Biochemist: An isoleucine on one helix of the target, an anti-sigma factor antagonist from Cytophagales, faces a cluster of hydrophobic side chains on our 86-residue minibinder.

The target sequence is: MKLTYTLEKENKAHFLFVKGDLIGDEVGPKLVELVSDAVNDGIKYFVVDLSEIRYISSSGIGLLITMLTKMRNAGGEVYLTSPSEHVKKLLIITKLNNIFTVFESIEEAKSKI

The starting binder is: SLLEEIVKLLQELSELDDYEELANVAELHIRVFIYLQQKIFELKQSKEEDAKEKLKEYKRYLRILKKAYEKVVDKIIREFYEEENQ

Backbone model:
């Protein structure tokens, strides 16, 4: 299923809601652009909601890492939120749970921003 | 250089086929990938005279390591989905 997304801009953070398969396809460069725009706007927290993600490929992982590096280079951070149990297991076996801060919900992420 | 030797080792480790061994080294592949991306960003902003040569060298390391970490992660993900289907 092709990746779709919605971006919500708040005062301290941008929230990216992604749906479908995170596979590093033609949508990937757009997501990196959204992070660059957030950096240019002085945003320090970029939150990726995974609640509607079904599948993440190695290229999708690389995309998330590139977004993380761009935010960190600007003094910010990327948080992941709301992974399904299936996606949580995937984050653990690929060691991404040691790289990203992962919240159970958007509300939890907002409380830490 | 030490960095070149680390990248070569991680490239060799990406050829492992054992799931547990791959999982054990996966985090290191990812962390070195992040390190190289960060260094490339820093070099792009550097005014030092040798920055262009270092940038070319680090971009070469990044290409090699990106392939290595993708190979590691692809094997882990493939095994993960095979177990889920059993």
């Amino acid at each position: 299923m092709k990746l779709t997304y919605t971006l919500e801009k708040e005062n301290k953070a941008h929230f990216l809601f992604v749906k479908g398969d995170l596979i590093g396809d033609e949508v990937g460069p757009k997501l990196v652009e959204l992070v660059s725009d957030a950096v240019n706007d002085g945003i320090k927290y970029f939150v990726v909601d995974l609640s509607e993600i079904r599948y993440i490929s190695s290229s999708g992982i690389g995309l998330l890492i590139t977004m993380l590096t761009k935010m960190r280079n600007a003094g910010g951070e990327v948080y992941l939120t709301s992974p399904s149990e299936h996606v949580k297991k995937l984050l653990i076996i690929t060691k991404l749970n040691n790289i990203f801060t992962v919240f159970e919900s958007i509300e939890e992420a907002k409380s830490k921003i | 250089s030490l960095l070149e030797e680390i990248v070569k080792l991680l490239q060799e480790l990406s050829e492992l086929d054992d799931y547990e061994e791959l999982a054990n080294v996966a985090e290191l592949h990812i962390r070195v990938f992040i390190y190289l991306q960060q260094k490339i960003f820093e070099l792009k902003q550097s005014k030092e005279e040798d920055a262009k040569e270092k940038l070319k060298e680090y971009k070469r390391y990044l290409r090699i390591l990106k392939k290595a970490y993708e190979k590691v992660v692809d094997k882990i993900i493939r095994e993960f989905y095979e177990e889920e289907n059993q």

How do they meet?

Structural biologist: That residue is Ile65, which meets binder Ile30, Phe33 and Ile34 on helix 2. Binder helix 3 reaches from target Ser58 to His86. Each effect I describe is judged from a predicted interface, so structures and outcomes alike are computed rather than measured.

Biochemist: Call the best design so far the baseline. Does the binder attach better with valine in place of Glu27 and asparagine in place of Phe41?

Structural biologist: No, it is predicted to attach less well. Both lie on helix 2. Valine keeps Glu27's contact with target Lys95 but cannot form its hydrogen bond to Asn98, and asparagine only grazes target Asn73, where Phe41 rests. Binder Arg31 and Gln37 also lose hydrogen bonds. Neither edit can be blamed alone.

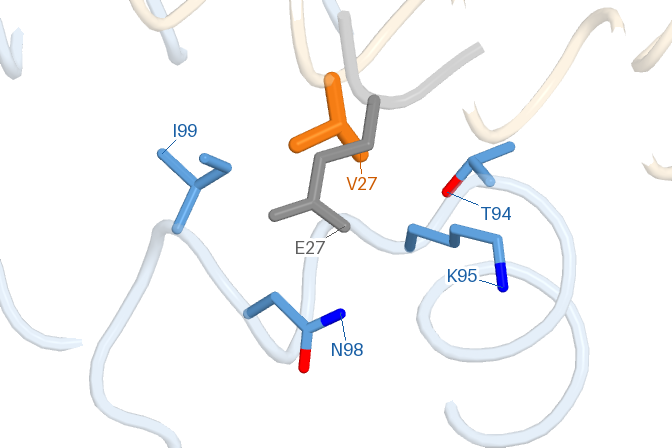
Valine in place of Glu27 near target Lys95 and Asn98, with the old side chain gray, the new one orange and target residues blue. Throughout, dashed lines are the polar contacts of just the one model drawn; only those that persist from model to model count as bonds in the text.

Biochemist: How does the variant with tyrosine in place of Gln37 and lysine in place of Tyr81 bind?

Structural biologist: Far more weakly than the baseline, by prediction. Tyr37 still touches target Thr69 but lacks glutamine's hydrogen bonds to Thr66 and Thr69. On helix 3, Lys81 retains target Tyr55 and loses His86. The ring may be too bulky at 37, or the charge unwelcome at 81.

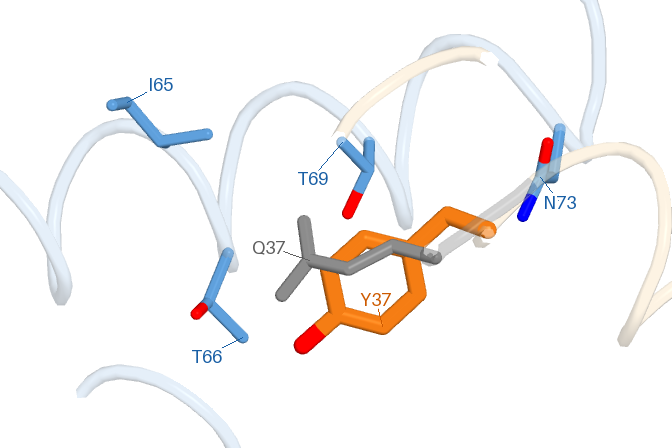
Tyrosine in place of Gln37, with target Thr66 and Thr69.

Biochemist: Is binding worse or better with leucine in place of Val73?

Structural biologist: Better, as modelled, so it enters the baseline. On helix 3, valine touches only target Ser58, while the longer leucine also reaches Ile61 and Thr94. Filling that space probably outweighs the loss of binder Tyr69's hydrogen bond to the backbone of target Gly62.

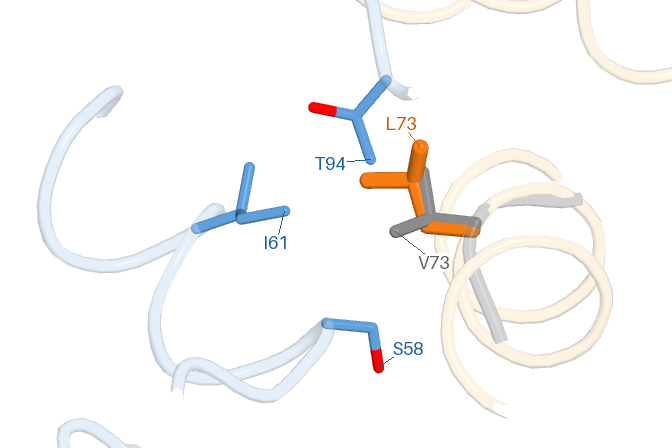
Leucine in place of Val73, with target Ser58, Ile61 and Thr94.

Biochemist: What do aspartate in place of Arg31 and phenylalanine in place of Leu73 do to affinity?

Structural biologist: They lower predicted affinity. From helix 2, Arg31 hydrogen-bonds to the backbone of target Asn98 and lies against Ile99. The short aspartate loses that bond and scarcely reaches Ile99. Phenylalanine keeps leucine's partners, so I suspect the aspartate, though the ring could also fit poorly.

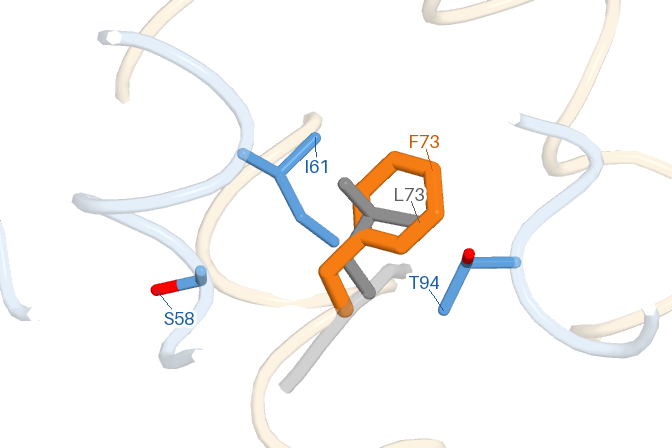
Phenylalanine in place of Leu73, with target Ser58, Ile61 and Thr94.

Biochemist: Evaluate glutamine in place of Ala23 together with asparagine in place of Tyr81.

Structural biologist: This variant is expected to outperform the baseline, and both edits carry forward. On helix 2, alanine hardly meets the target, whereas glutamine reaches far enough to hydrogen-bond to its Ile93 backbone. Asn81 gives up most of tyrosine's contact with target Tyr55, His86 and Leu90, plus a hydrogen bond to the Ile56 backbone. Binder Ile77 gains target Leu90. Which edit helps is unresolved.

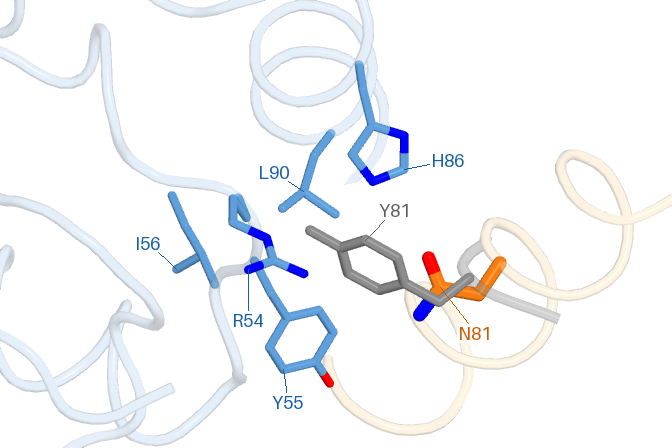
Asparagine in place of Tyr81, with target Tyr55, Ile56, His86 and Leu90.

Biochemist: Does the binder attach better with methionine in place of Tyr69?

Structural biologist: Yes, it is predicted to, and methionine joins the baseline. By now this helix 3 tyrosine only brushes target Ser58 and Gly62. The flexible, nonpolar methionine settles against target Ile65, plausibly extending the hydrophobic cluster there.

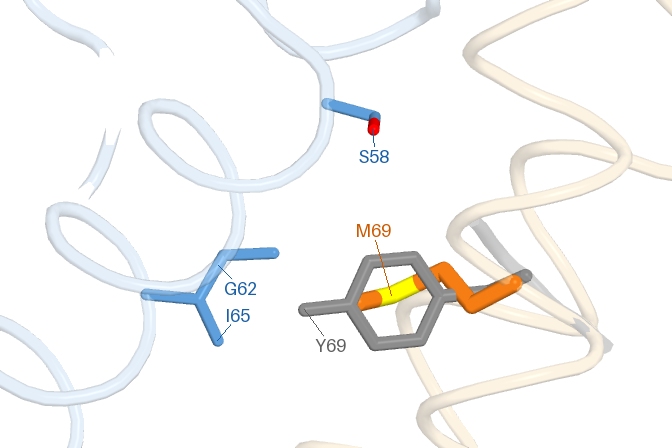
Methionine in place of Tyr69, with target Ser58, Gly62 and Ile65.

Biochemist: Describe binding with serine in place of Asp74.

Structural biologist: Modelled binding is about the same, so Asp74 stays. Either side chain hydrogen-bonds from helix 3 to target Ser58, suggesting that the negative charge is dispensable.

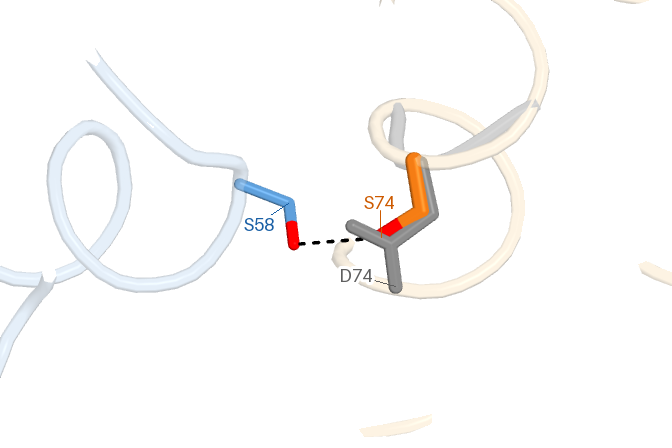
Serine in place of Asp74, with target Ser58.

Biochemist: Is binding worse or better with tyrosine in place of Phe41?

Structural biologist: Neither, by prediction. Both rings lean on target Asn73, and the added hydroxyl finds no new partner. The baseline stands.

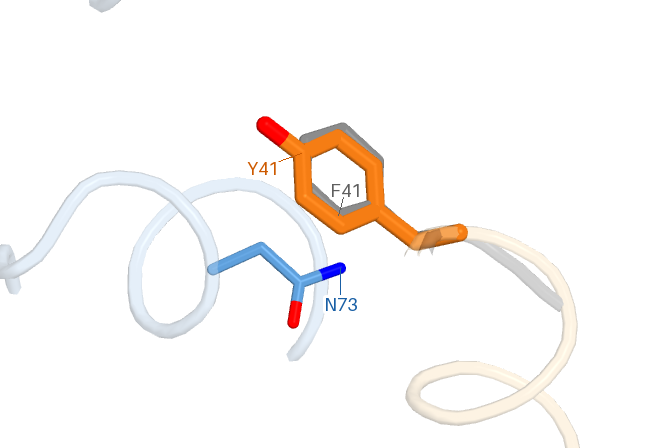
Tyrosine in place of Phe41, with target Asn73.

Biochemist: What does leucine in place of Phe41 do to affinity?

Structural biologist: It leaves computed affinity essentially unchanged. Leucine maintains contact with target Asn73 and adds Thr69, so an aromatic ring seems unnecessary, although Phe41 is retained.

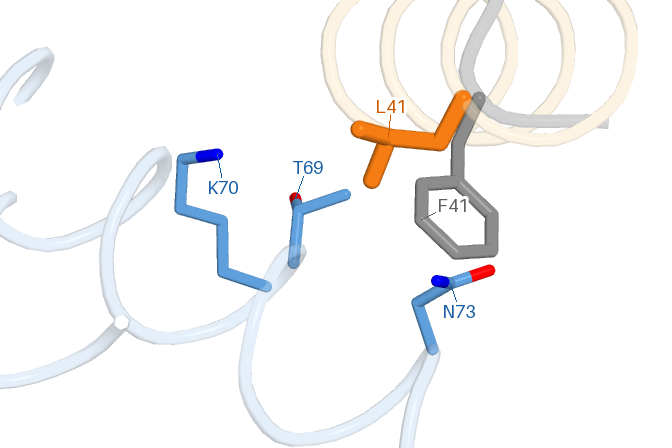
Leucine in place of Phe41, with target Thr69, Lys70 and Asn73.

Biochemist: How does leucine in place of Phe80 compare with the baseline?

Structural biologist: It is expected to match it, and Phe80 stays. From helix 3, both side chains nestle against target His86, Lys89, Leu90 and Ile93. A smaller hydrophobic residue apparently covers this patch adequately.

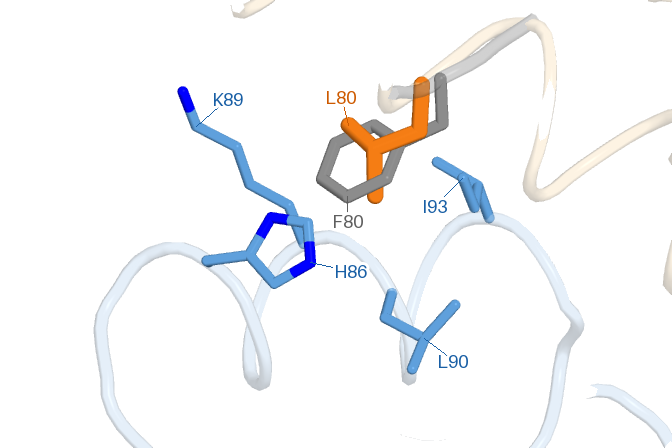
Leucine in place of Phe80, with target His86, Lys89, Leu90 and Ile93.

Biochemist: Does the binder attach better with valine in place of Gln23?

Structural biologist: No, it is predicted to attach about as before, and glutamine stays. Valine trades the backbone hydrogen bond for nonpolar contact with the same target residue, Ile93. Either the interactions are comparable or this position contributes little, so we cannot credit the earlier gain to that bond.

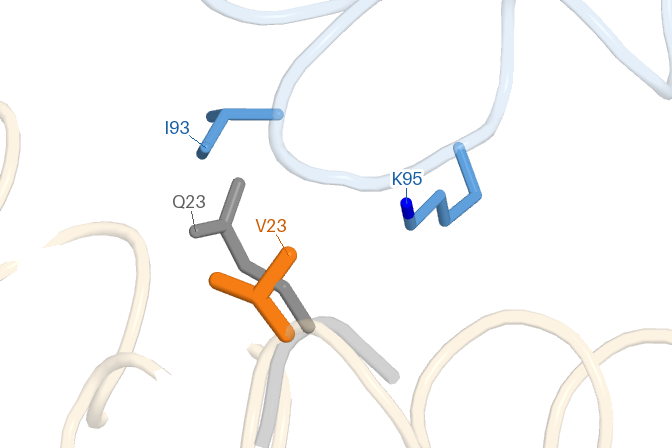
Valine in place of Gln23, with target Ile93 and Lys95.

Biochemist: How does the variant with asparagine in place of Leu2 bind?

Structural biologist: Much as the baseline does, by prediction, so the edit is left out. This position is on helix 1, and neither side chain makes lasting contact with the target, which probably explains the indifference.

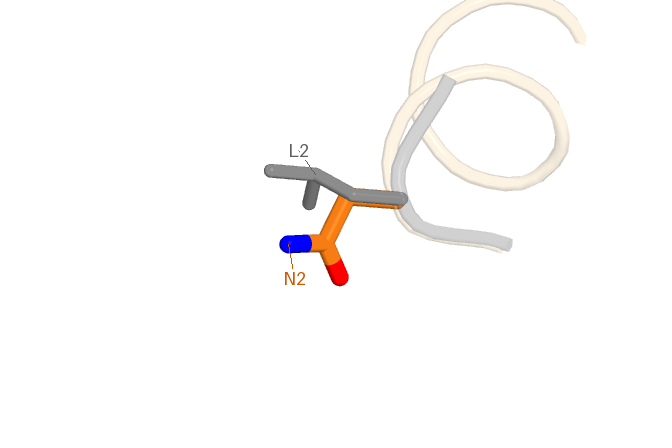
Asparagine in place of Leu2, with no target residue close enough to be drawn.

Biochemist: Is binding worse or better with leucine in place of Gln37?

Structural biologist: Neither, as modelled, and Gln37 remains. Leucine loses the hydrogen bonds to target Thr66 and Thr69 but lies against both threonines and Ile65. Nonpolar contact may compensate, so losing those bonds is unlikely by itself to explain the large drop in the Tyr37 variant.

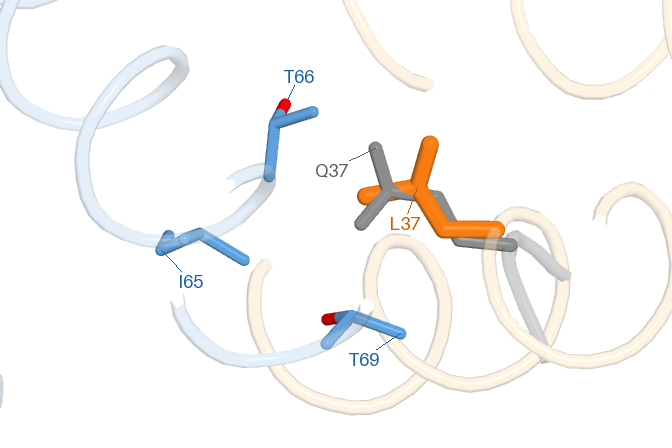
Leucine in place of Gln37, with target Ile65, Thr66 and Thr69.

Biochemist: Tell me what alanine in place of Glu70 and glutamine in place of Leu73 do to affinity.

Structural biologist: They lower predicted affinity. On helix 3, alanine loses most of glutamate's contact with target Ser58. Glutamine keeps leucine's partners and adds a hydrogen bond to the backbone of target Thr94. Burying a polar amide beside target Ile61 may cost more than that bond returns, but either edit could be responsible.

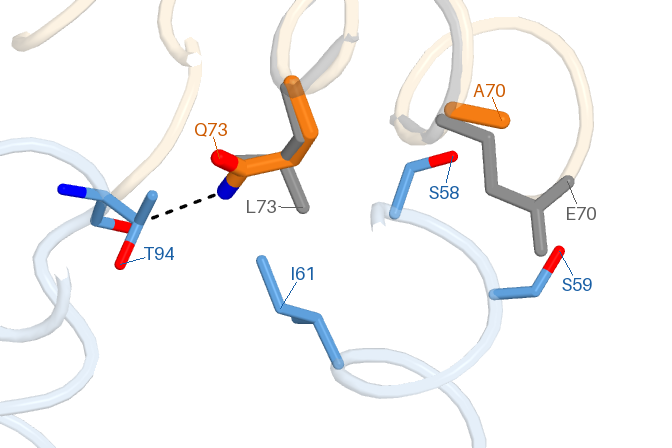
Glutamine in place of Leu73 and alanine in place of Glu70, with target Ser58, Ile61 and Thr94.

Biochemist: Evaluate serine in place of Glu84.

Structural biologist: It is expected to match the baseline, which keeps glutamate. Near the end of helix 3, Glu84 rests on target His86, while the shorter serine hardly reaches it. That contact seems to matter little.

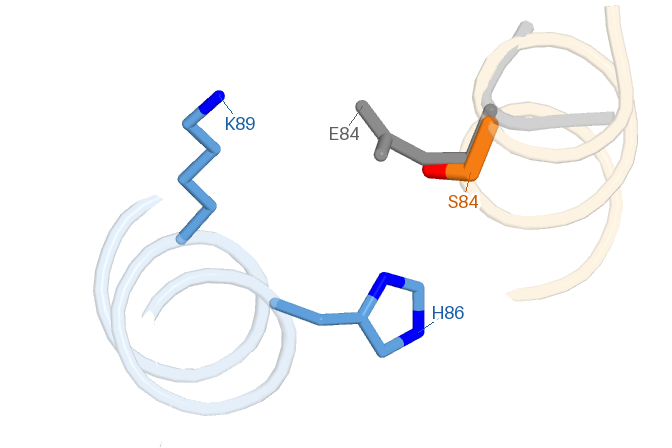
Serine in place of Glu84, with target His86 and Lys89.

Biochemist: Does the binder attach better with isoleucine in place of Met69?

Structural biologist: No, it is predicted to attach less well. Isoleucine loses methionine's contact with target Ile65 and finds no stable replacement. It is hydrophobic too, but shorter and branched near the backbone, so reach and shape probably matter here.

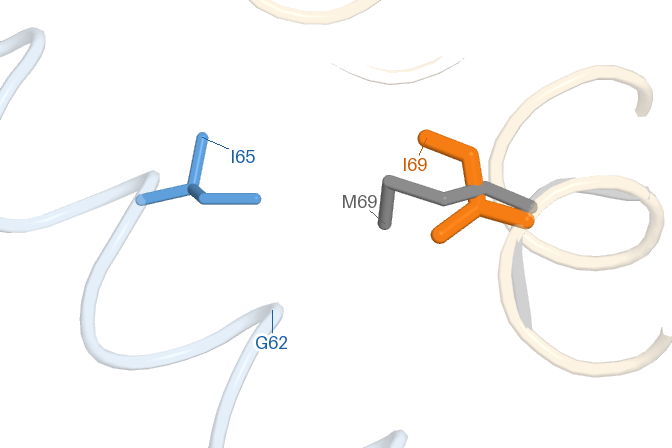
Isoleucine in place of Met69, with target Gly62 and Ile65.

Biochemist: Which design comes out best overall?

Structural biologist: The one carrying Gln23, Met69, Leu73 and Asn81. It is predicted to bind far better than the start, with a confidently modelled interface.

Its sequence is: SLLEEIVKLLQELSELDDYEELQNVAELHIRVFIYLQQKIFELKQSKEEDAKEKLKEYKRYLRILKKAMEKVLDKIIREFNEEENQ

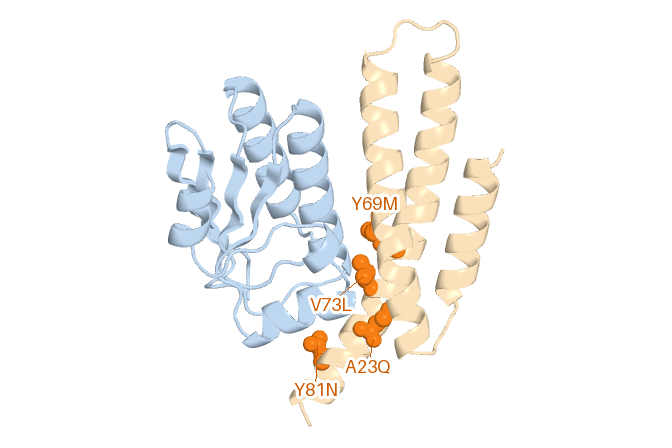
The whole final complex, with the target pale blue, the binder pale orange and side chains that differ from the start as orange spheres.

Biochemist: So what does this target want from a binder?

Structural biologist: The predictions favor hydrophobic side chains that reach their partners: leucine at binder position 73 against target Ile61 and Thr94, and methionine at 69 joining binder Ile30, Phe33 and Ile34 around target Ile65. Binder Ile76, Ile77 and Phe80 cover the patch around target Leu90 and Ile93. The predictions also favor Gln23 with Asn81, and keeping binder Glu27 and Arg31, which hydrogen-bond to target Asn98, though that evidence comes from paired edits.

There is latitude for leucine at binder positions 37, 41 or 80, valine at 23, and serine at 74 or 84. The predictions argue against valine at 73, isoleucine or tyrosine at 69, and especially Tyr37 combined with Lys81. Asn41, Ala70, and phenylalanine or glutamine at 73 also warrant caution, although each appears only alongside another edit.